# Fitting a minibinder to the IS1086 transposase

The binder covers a largely helical surface on the transposase of insertion sequence IS1086, from Bacillota. A strand, a short loop and a helix form the middle of the site, mixing nonpolar and polar side chains, and acidic residues lie along one rim. The 64-residue binder meets this surface with its second and third helices.

Target sequence: MGKSISERPKEVRSRDTFGHWELDTVVSGRGKSKGCVATFIERKTRMYTAIQMPDRTALSMEIAFGVAASQYPVGAFQTATADRGKEFACYANLETTHGVQIYFADPYSSWQRGSNENANGLLREFFPKGTDFAQVSDVALERSLDLINHRPRKCLGWKTAHESFTQELSHLA

Starting binder: MTAKEQAERMFRELDRILRSPGLSPRRRRMLRWLIDQQRRYYERNPPSSILRWLRQVLRVFRRQ

In silico complex, binder last:
């Protein structure tokens, strides 16, 4: 049984500390395919990454989480928060393997996550509702992530998520 | 080249990267684990369905 979002350290709630991510899953249009995308947004910097999955299963999430986590150095991926879903049945293994603490919104209480940025909205600017994610190329996804992360953000004092994230990474070394 | 042949070639490439001397201990553990998870997926699913996974992992571990 995973930890509730209410058990997150106070500093994570305020978006003032680095290394705390929100996870979501964006599914294909109804009737298209099982293809979907695991999305990861870093709460302080708004850095956004996404990993395509062939289906919404625990095994697929294990792979996607591992790919996402492997992109960043130690200390950049400290906690993650998600809605409860069957794809997260692997959470204990993820915590052990990656040294991450995973927290879950209470059932039917997704508002508890407190995210200012909706991963669905960010990705949907490039892949509208109805998209079959099984047909989205690696290149198209990578380009959309690049554009998202290089957008100047008012909440970051008009810095980009990429700039803010890179600055935080330099503080880890 | 068939999907099966492509997948097996990509697994061989990942195994080569796993053995390379430039990989940090953390990334080596992670890559070994990812290969294991992907082989489990491959055993239960059509070879064509693994190609995207293998490309994503190759991309991450080739760029250093």
């Amino acid at each position: 049984m995973g930890k509730s979002i209410s058990e997150r350290p106070k500093e994570v709630r305020s978006r003032d500390t680095f290394g705390h991510w929100e996870l979501d899953t964006v599914v294909s249009g109804r009737g298209k395919s099982k293809g979907c995308v695991a999305t990861f947004i870093e709460r302080k910097t708004r850095m956004y990454t996404a990993i395509q999955m062939p289906d919404r299963t625990a095994l697929s999430m294990e792979i996607a989480f591992g790919v996402a986590a492997s992109q960043y150095p130690v200390g950049a991926f400290q906690t993650a928060t998600a809605d409860r879903g069957k794809e997260f049945a692997c959470y204990a293994n993820l915590e052990t393997t990656h040294g991450v603490q995973i927290y879950f919104a209470d059932p039917y209480s997704s508002w508890q996550r407190g995210s200012n940025e909706n991963a669905n909205g960010l990705l949907r600017e490039f892949f509208p509702k109805g998209t079959d994610f099984a047909q989205v190329s690696d290149v198209a996804l990578e380009r959309s992530l690049d554009l998202i992360n290089h957008r100047p953000r008012k909440c970051l004092g008009w810095k980009t998520a990429h700039e803010s994230f890179t600055q935080e990474l330099s503080h880890l070394a | 080249m068939t999907a099966k042949e492509q997948a097996e070639r990509m697994f061989r490439e990942l195994d080569r990267i796993l053995r390379s001397p430039g990989l940090s201990p953390r990334r080596r553990r992670m890559l070994r684990w990812l290969i294991d998870q992907q082989r489990r997926y491959y055993e239960r699913n059509p070879p064509s369905s693994i190609l995207r996974w293998l490309r994503q992992v190759l991309r991450v571990f080739r760029r250093q």

Nothing here comes from an experiment: the structures and all changes in binding are computed predictions. Each mutant is made from the best design so far and compared with it.

## The binder's second and third helices

Binder L34 rests on target I63 and G66, while binder V57 grazes target V67. What happens with L34P and V57A together?

The mutant is predicted to bind far more weakly, and it cannot be placed reliably on the target. Proline probably disturbs the second helix while removing leucine's nonpolar contact, though V57A may share the blame. The starting design stays.

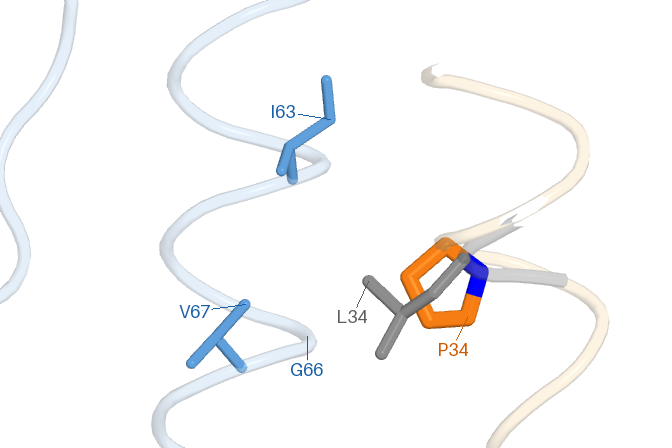
L34P near target I63, G66 and V67, with the old side chain gray, the new one orange and target residues blue. Each close-up shows one of several predicted models, with close polar atoms joined by dashes; the description keeps to bonds found in a majority of the models.

Binder R52, on the third helix, lies against target Q52, hydrogen-bonds to it and to the backbone of A134 and V136, and forms a salt bridge with D138. What does R52S do?

It is predicted to destabilize the complex and is dropped. No clear binding arrangement emerges. Serine is uncharged and presumably too short to span these target residues.

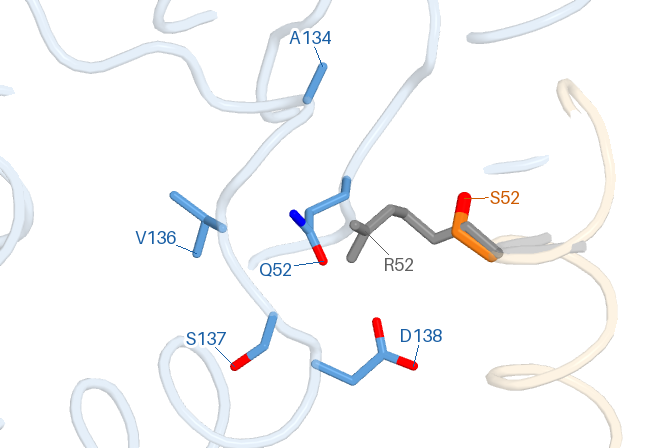
R52S beside target Q52, A134, V136 and D138.

On the second helix, binder R26 hydrogen-bonds to the backbone of target Y72 and leans on V74. How does R26Q fare?

Predicted binding is much weaker, so the substitution is discarded. The binder's position becomes uncertain. Glutamine can donate hydrogen bonds, but its amide may be a poor fit against this partly nonpolar edge.

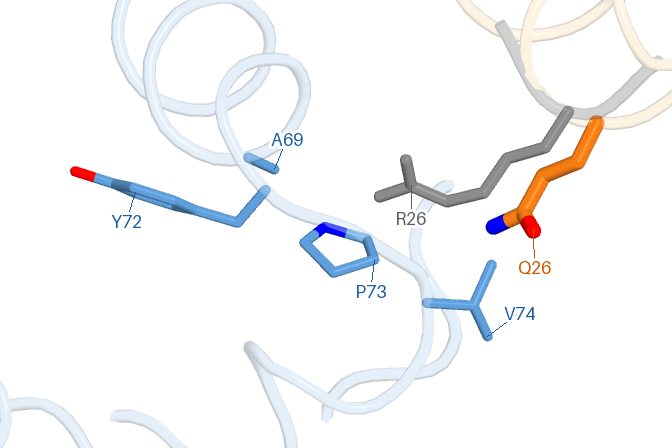
R26Q with target Y72, P73 and V74.

## Around the target's strand and adjoining loop

Binder W53 sits among target M53, P54, S60 and I63, next to binder R52 and its links to target Q52 and D138. What if W53F is combined with R52S?

The pair is predicted to bind more weakly and is not kept. As with R52S alone, there is no dependable placement. Losing arginine could account for that, so this mutant says little about phenylalanine.

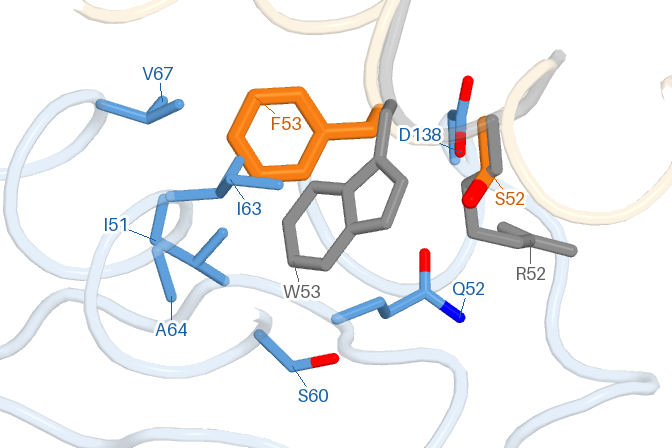
W53F and R52S among target Q52, S60, I63, A64 and D138.

Binder Y41 covers target P54 and L59 from the second helix. What follows from Y41M?

The substitution is predicted to destabilize the complex greatly, and tyrosine stays. The mutant's contacts are unresolved. Aromatic rings often stack well on proline, and a flexible methionine may be unable to replace that flat face.

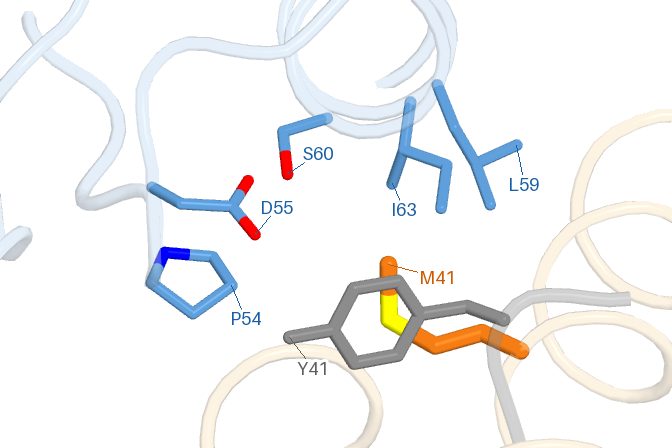
Y41M near target P54, D55 and L59.

Binder Q56, on the third helix, only brushes target I51, Q52 and V67. How does the complex respond to Q56H?

Much weaker binding is predicted, with no settled position for the binder, and the mutant is set aside. Glutamine's light contacts do not explain so large a loss, although a rigid ring may fit badly beside the target's strand.

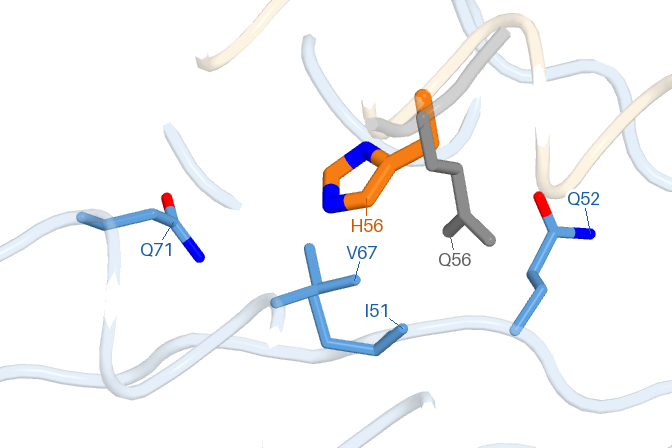
Q56H with target I51, Q52, V67 and Q71.

What about Q56W, which puts a larger ring where glutamine skims those same target residues?

This mutant is also predicted to bind far more weakly, and Q56 remains. Its placement is just as unclear. Together, the two results suggest that the position suits a slim, flexible polar side chain better than a ring.

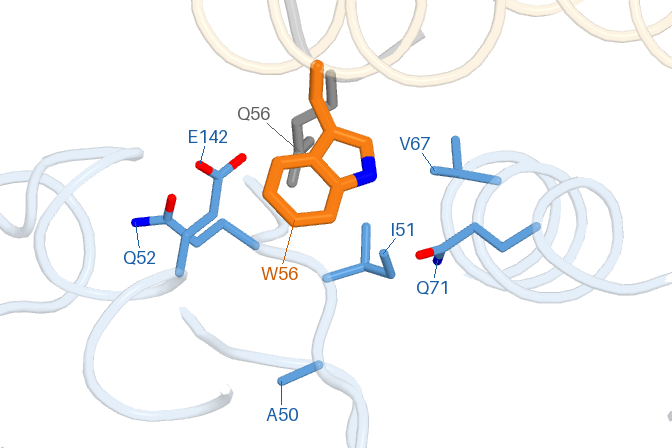
Q56W near target I51, Q52, V67, Q71 and E142.

What does W53F do alone, changing the ring that meets target M53, P54, S60 and I63 while binder R52 stays in place?

It is predicted to stabilize the complex greatly, and this becomes the best design so far. F53 keeps tryptophan's partners and also reaches target A64. The smaller ring probably seats more snugly in this mostly nonpolar patch. In the earlier pairing, R52S apparently masked the benefit.

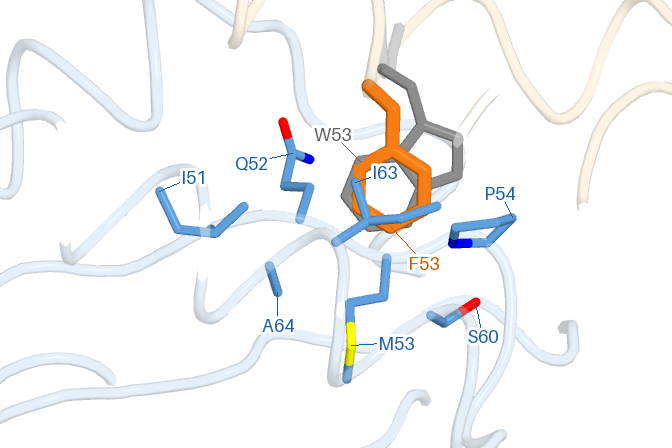
W53F among target M53, P54, S60, I63 and A64.

With F53 in place, binder Y41 touches target P54, D55 and L59 and hydrogen-bonds to D55, while binder S49 just reaches target P54. What comes of Y41H with S49I?

The prediction is far weaker binding, and neither substitution is kept. I49 rests on target P54, but H41 contacts target L59 and I63, giving up P54 and the bond to D55. The loss of tyrosine's reach is a plausible cause, though the two effects cannot be separated.

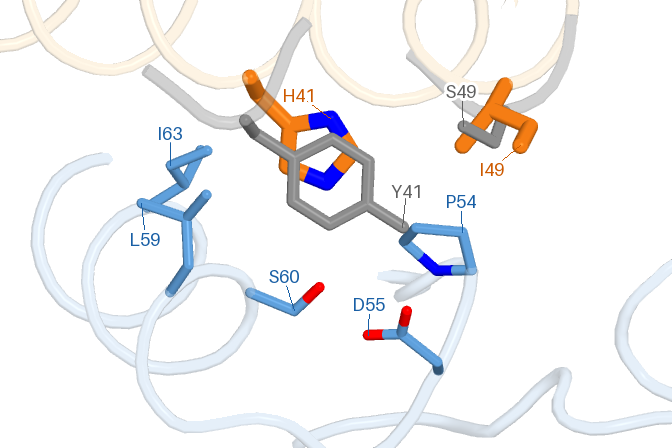
Y41H and S49I around target P54, D55, L59 and I63.

Binder F53 nestles against target M53, P54, S60, I63 and A64. What is the effect of F53G?

It is predicted to destabilize the complex severely, so F53 stays. No trustworthy arrangement is found. Glycine likely leaves the nonpolar patch uncovered and may loosen the third helix as well.

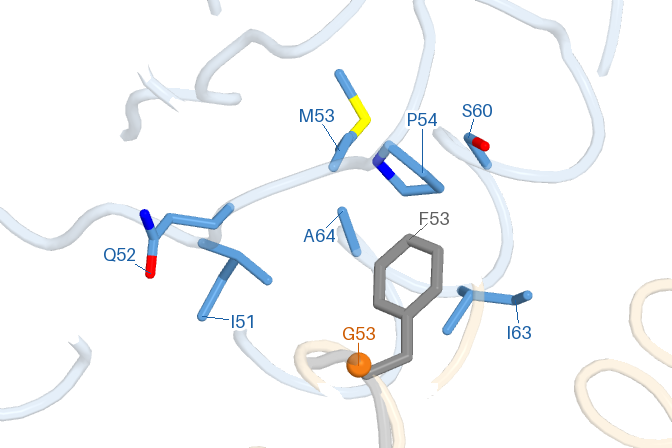
F53G with target M53, P54, S60, I63 and A64.

## The central patch and its surroundings

Binder L18 lies on the first helix and makes no lasting contact with the target. Does L18H matter?

Predicted binding is essentially unchanged, and the design keeps leucine. Histidine makes no lasting contact either, probably because this position lies away from the interface.

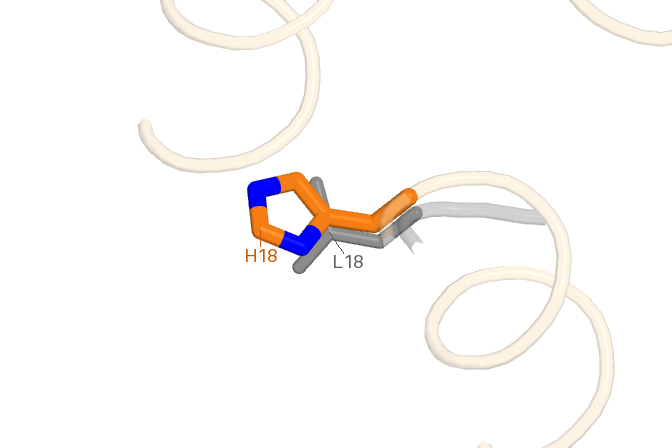
L18H, with no target residue near enough to be drawn.

Binder F53 covers the patch around target M53 and I63, whereas binder Q64, at the chain's end, has no regular partner. How do F53M and Q64R fare together?

They are predicted to weaken binding sharply and are dropped. The binder's location is left in doubt. Methionine is nonpolar but may lack the broad face this patch seems to favor, although a contribution from Q64R cannot be excluded.

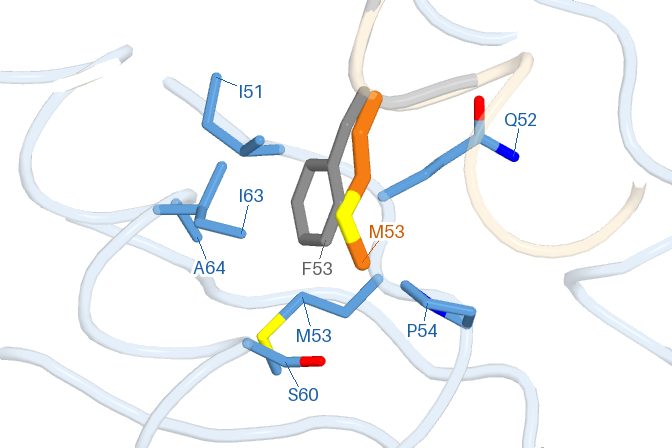
F53M beside target M53, P54, I63 and A64.

Binder Q37 lies against target L59 and I63, and the binder's loop residue N45 lightly touches target D55. What happens with Q37Y and N45K?

A large destabilization is predicted, so both are discarded. The binder docks differently: Y37 hydrogen-bonds to target Q52 and touches Q52 and D138, while K45 forms a salt bridge with target D138. Tyrosine may crowd the original site, or lysine may favor the acidic rim. Either way, attractive new contacts need not mean a better interface.

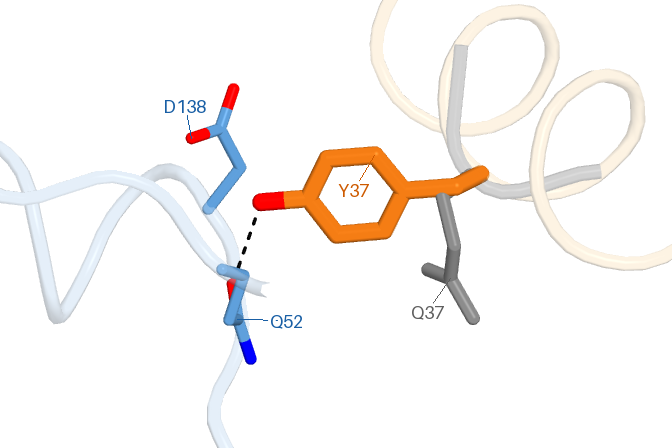
Q37Y with target Q52 and D138.

## The acidic rim and the target's central helix

Binder R52 still links target Q52, D138 and the backbone of A134 and V136. What does R52T bring?

The mutant is predicted to bind much more weakly, and arginine is retained. The binder adopts another position, with T52 against target S70. Like serine, threonine seems too short to hold the original site, and its branched shape is also less suited to a helix.

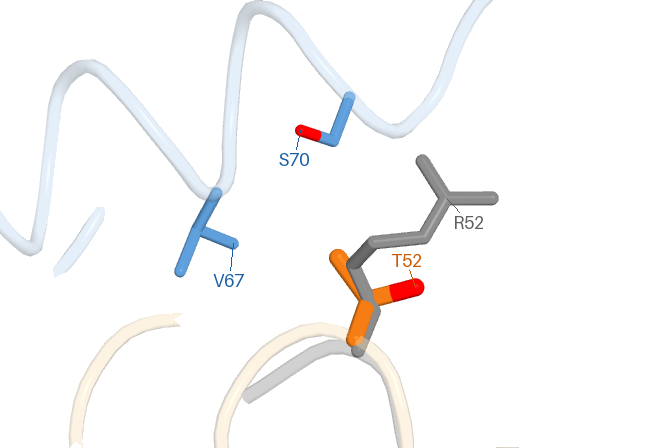
R52T near target V67 and S70.

Binder R40, on the second helix, makes only glancing contact with target L59. What if R40E reverses its charge?

The complex is predicted to be about as stable as before, and the substitution is not carried forward. E40 settles against target L59, and binder R52 gains a hydrogen bond to the backbone of target F133. The sign of the charge at position 40 appears to matter little.

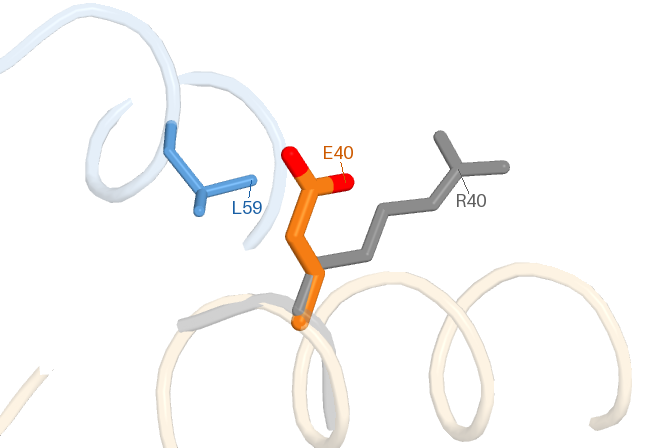
R40E beside target L59.

On the third helix, binder S49 skims target P54, and binder R59 lies against target E142 in a salt bridge. What results from S49T with R59M?

Together they are predicted to destabilize the complex greatly, and neither is adopted. The new contacts cannot be assigned reliably. Removing a positive charge opposite the acidic rim is a likely cause, but R59M is not tested alone.

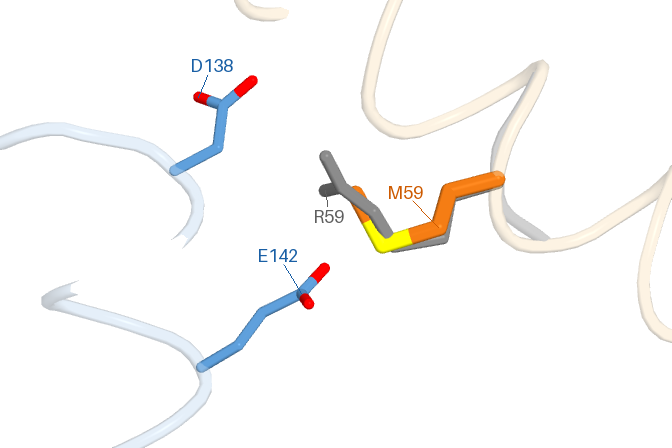
R59M with target D138 and E142.

Binder M30 rests on target A69 and S70, and binder S49 sits at the fringe of target P54. How do M30Y and S49Y affect binding?

Far weaker binding is predicted, leaving the best design so far unchanged. Y30 touches target S70 and H98, Y49 meets target P54, and binder Q37 loses target L59. One or both bulky rings may push the helices out of their preferred fit, though the contacts give no clear explanation.

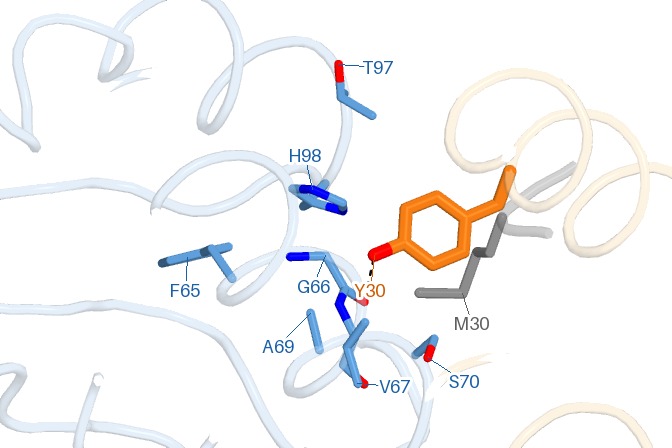
M30Y among target G66, A69, S70 and H98.

What happens when R52F puts an aromatic ring in place of the binder arginine that bonds to target Q52, A134, V136 and D138?

Predicted binding stays about level, and R52 is kept. F52 lies on target Q52, P54 and A134, and binder S49 closes onto P54. Arginine's polar bonds disappear, as do the salt bridge from binder R55 to target D138 and the contact of binder Q37 with target L59. Given the serine and threonine results, this position seems to need size more than charge, with ring packing compensating for the lost bonds.

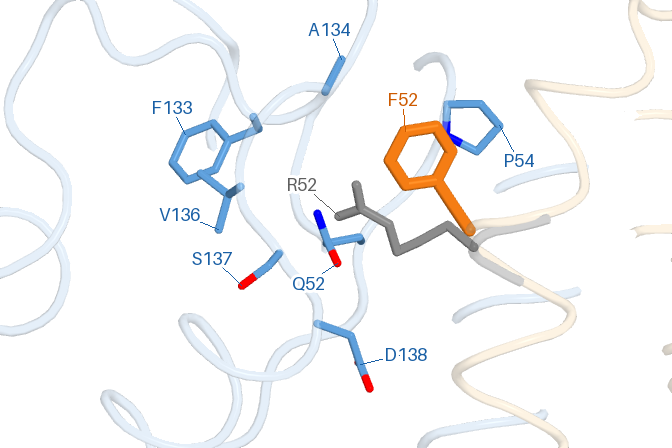
R52F near target Q52, P54, A134 and D138.

Binder R26 hydrogen-bonds to the backbone of target Y72 and touches P73 and V74, while binder Q38 lies on target I63. What do R26H and Q38M do together?

The mutant is predicted to bind more tightly, and both substitutions are carried forward. H26 retains only target V74, and M38 stays on target I63. Binder M30 shifts from target A69 and S70 to G66 and H98, and binder Q37 leaves target L59. Methionine plausibly suits the nonpolar I63 better than glutamine does, and histidine's ring may cover V74 in a way that glutamine at position 26 cannot. Neither substitution can be credited alone.

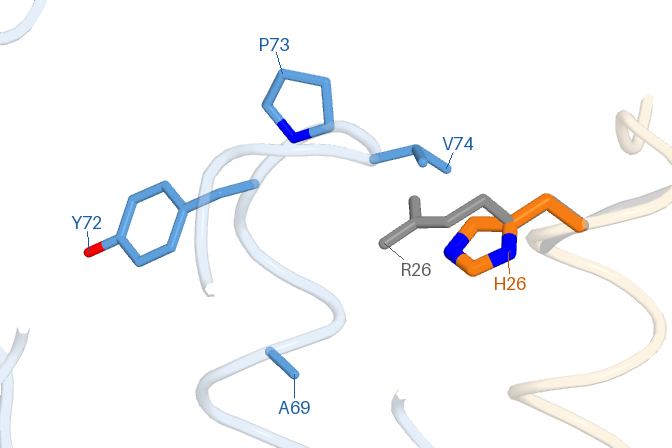
R26H with target Y72, P73 and V74.

## The whole interface

The best design overall carries R26H, Q38M and W53F. It is predicted to bind far more tightly than the starting binder, with a confidently modelled interface.

Final binder: MTAKEQAERMFRELDRILRSPGLSPHRRRMLRWLIDQMRRYYERNPPSSILRFLRQVLRVFRRQ

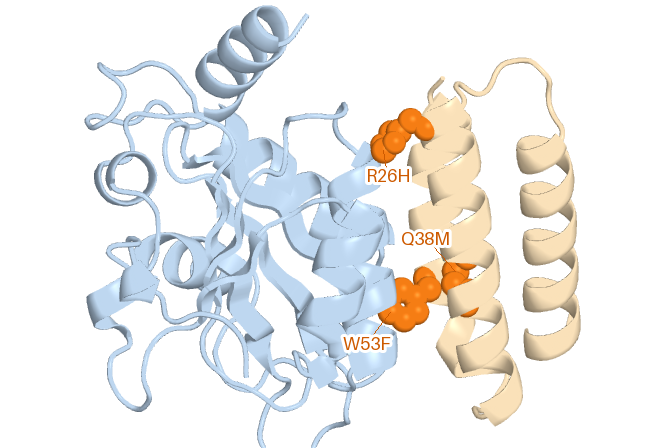
The final complex, with the target pale blue, the binder pale orange and the side chains changed by R26H, Q38M and W53F as orange spheres.

The predictions favor a closely fitted nonpolar center. Phenylalanine is the best residue tried at binder position 53, where it covers target M53, P54, I63 and A64. Beside it, binder L34 and M38 meet target I63, and binder Y41 offers a ring to target P54 and a hydrogen bond to D55.

Toward the acidic rim, they favor a large side chain at binder position 52, either arginine or phenylalanine, and glutamine at 56, which in the final design hydrogen-bonds to the backbone of target Q52. Binder R55 and R59 face target D138 and E142, though their individual value is untested. At target V74, binder position 26 accepts arginine, or histidine when accompanied by M38. Binder positions 18 and 40 tolerate the changes tried.

The predictions argue against short side chains at binder position 52, glycine at 53, rings at 56, methionine at 41 and glutamine at 26. With less certainty, because the evidence comes from paired substitutions, they also discourage proline in the second helix and added bulk at positions 30, 37 and 49.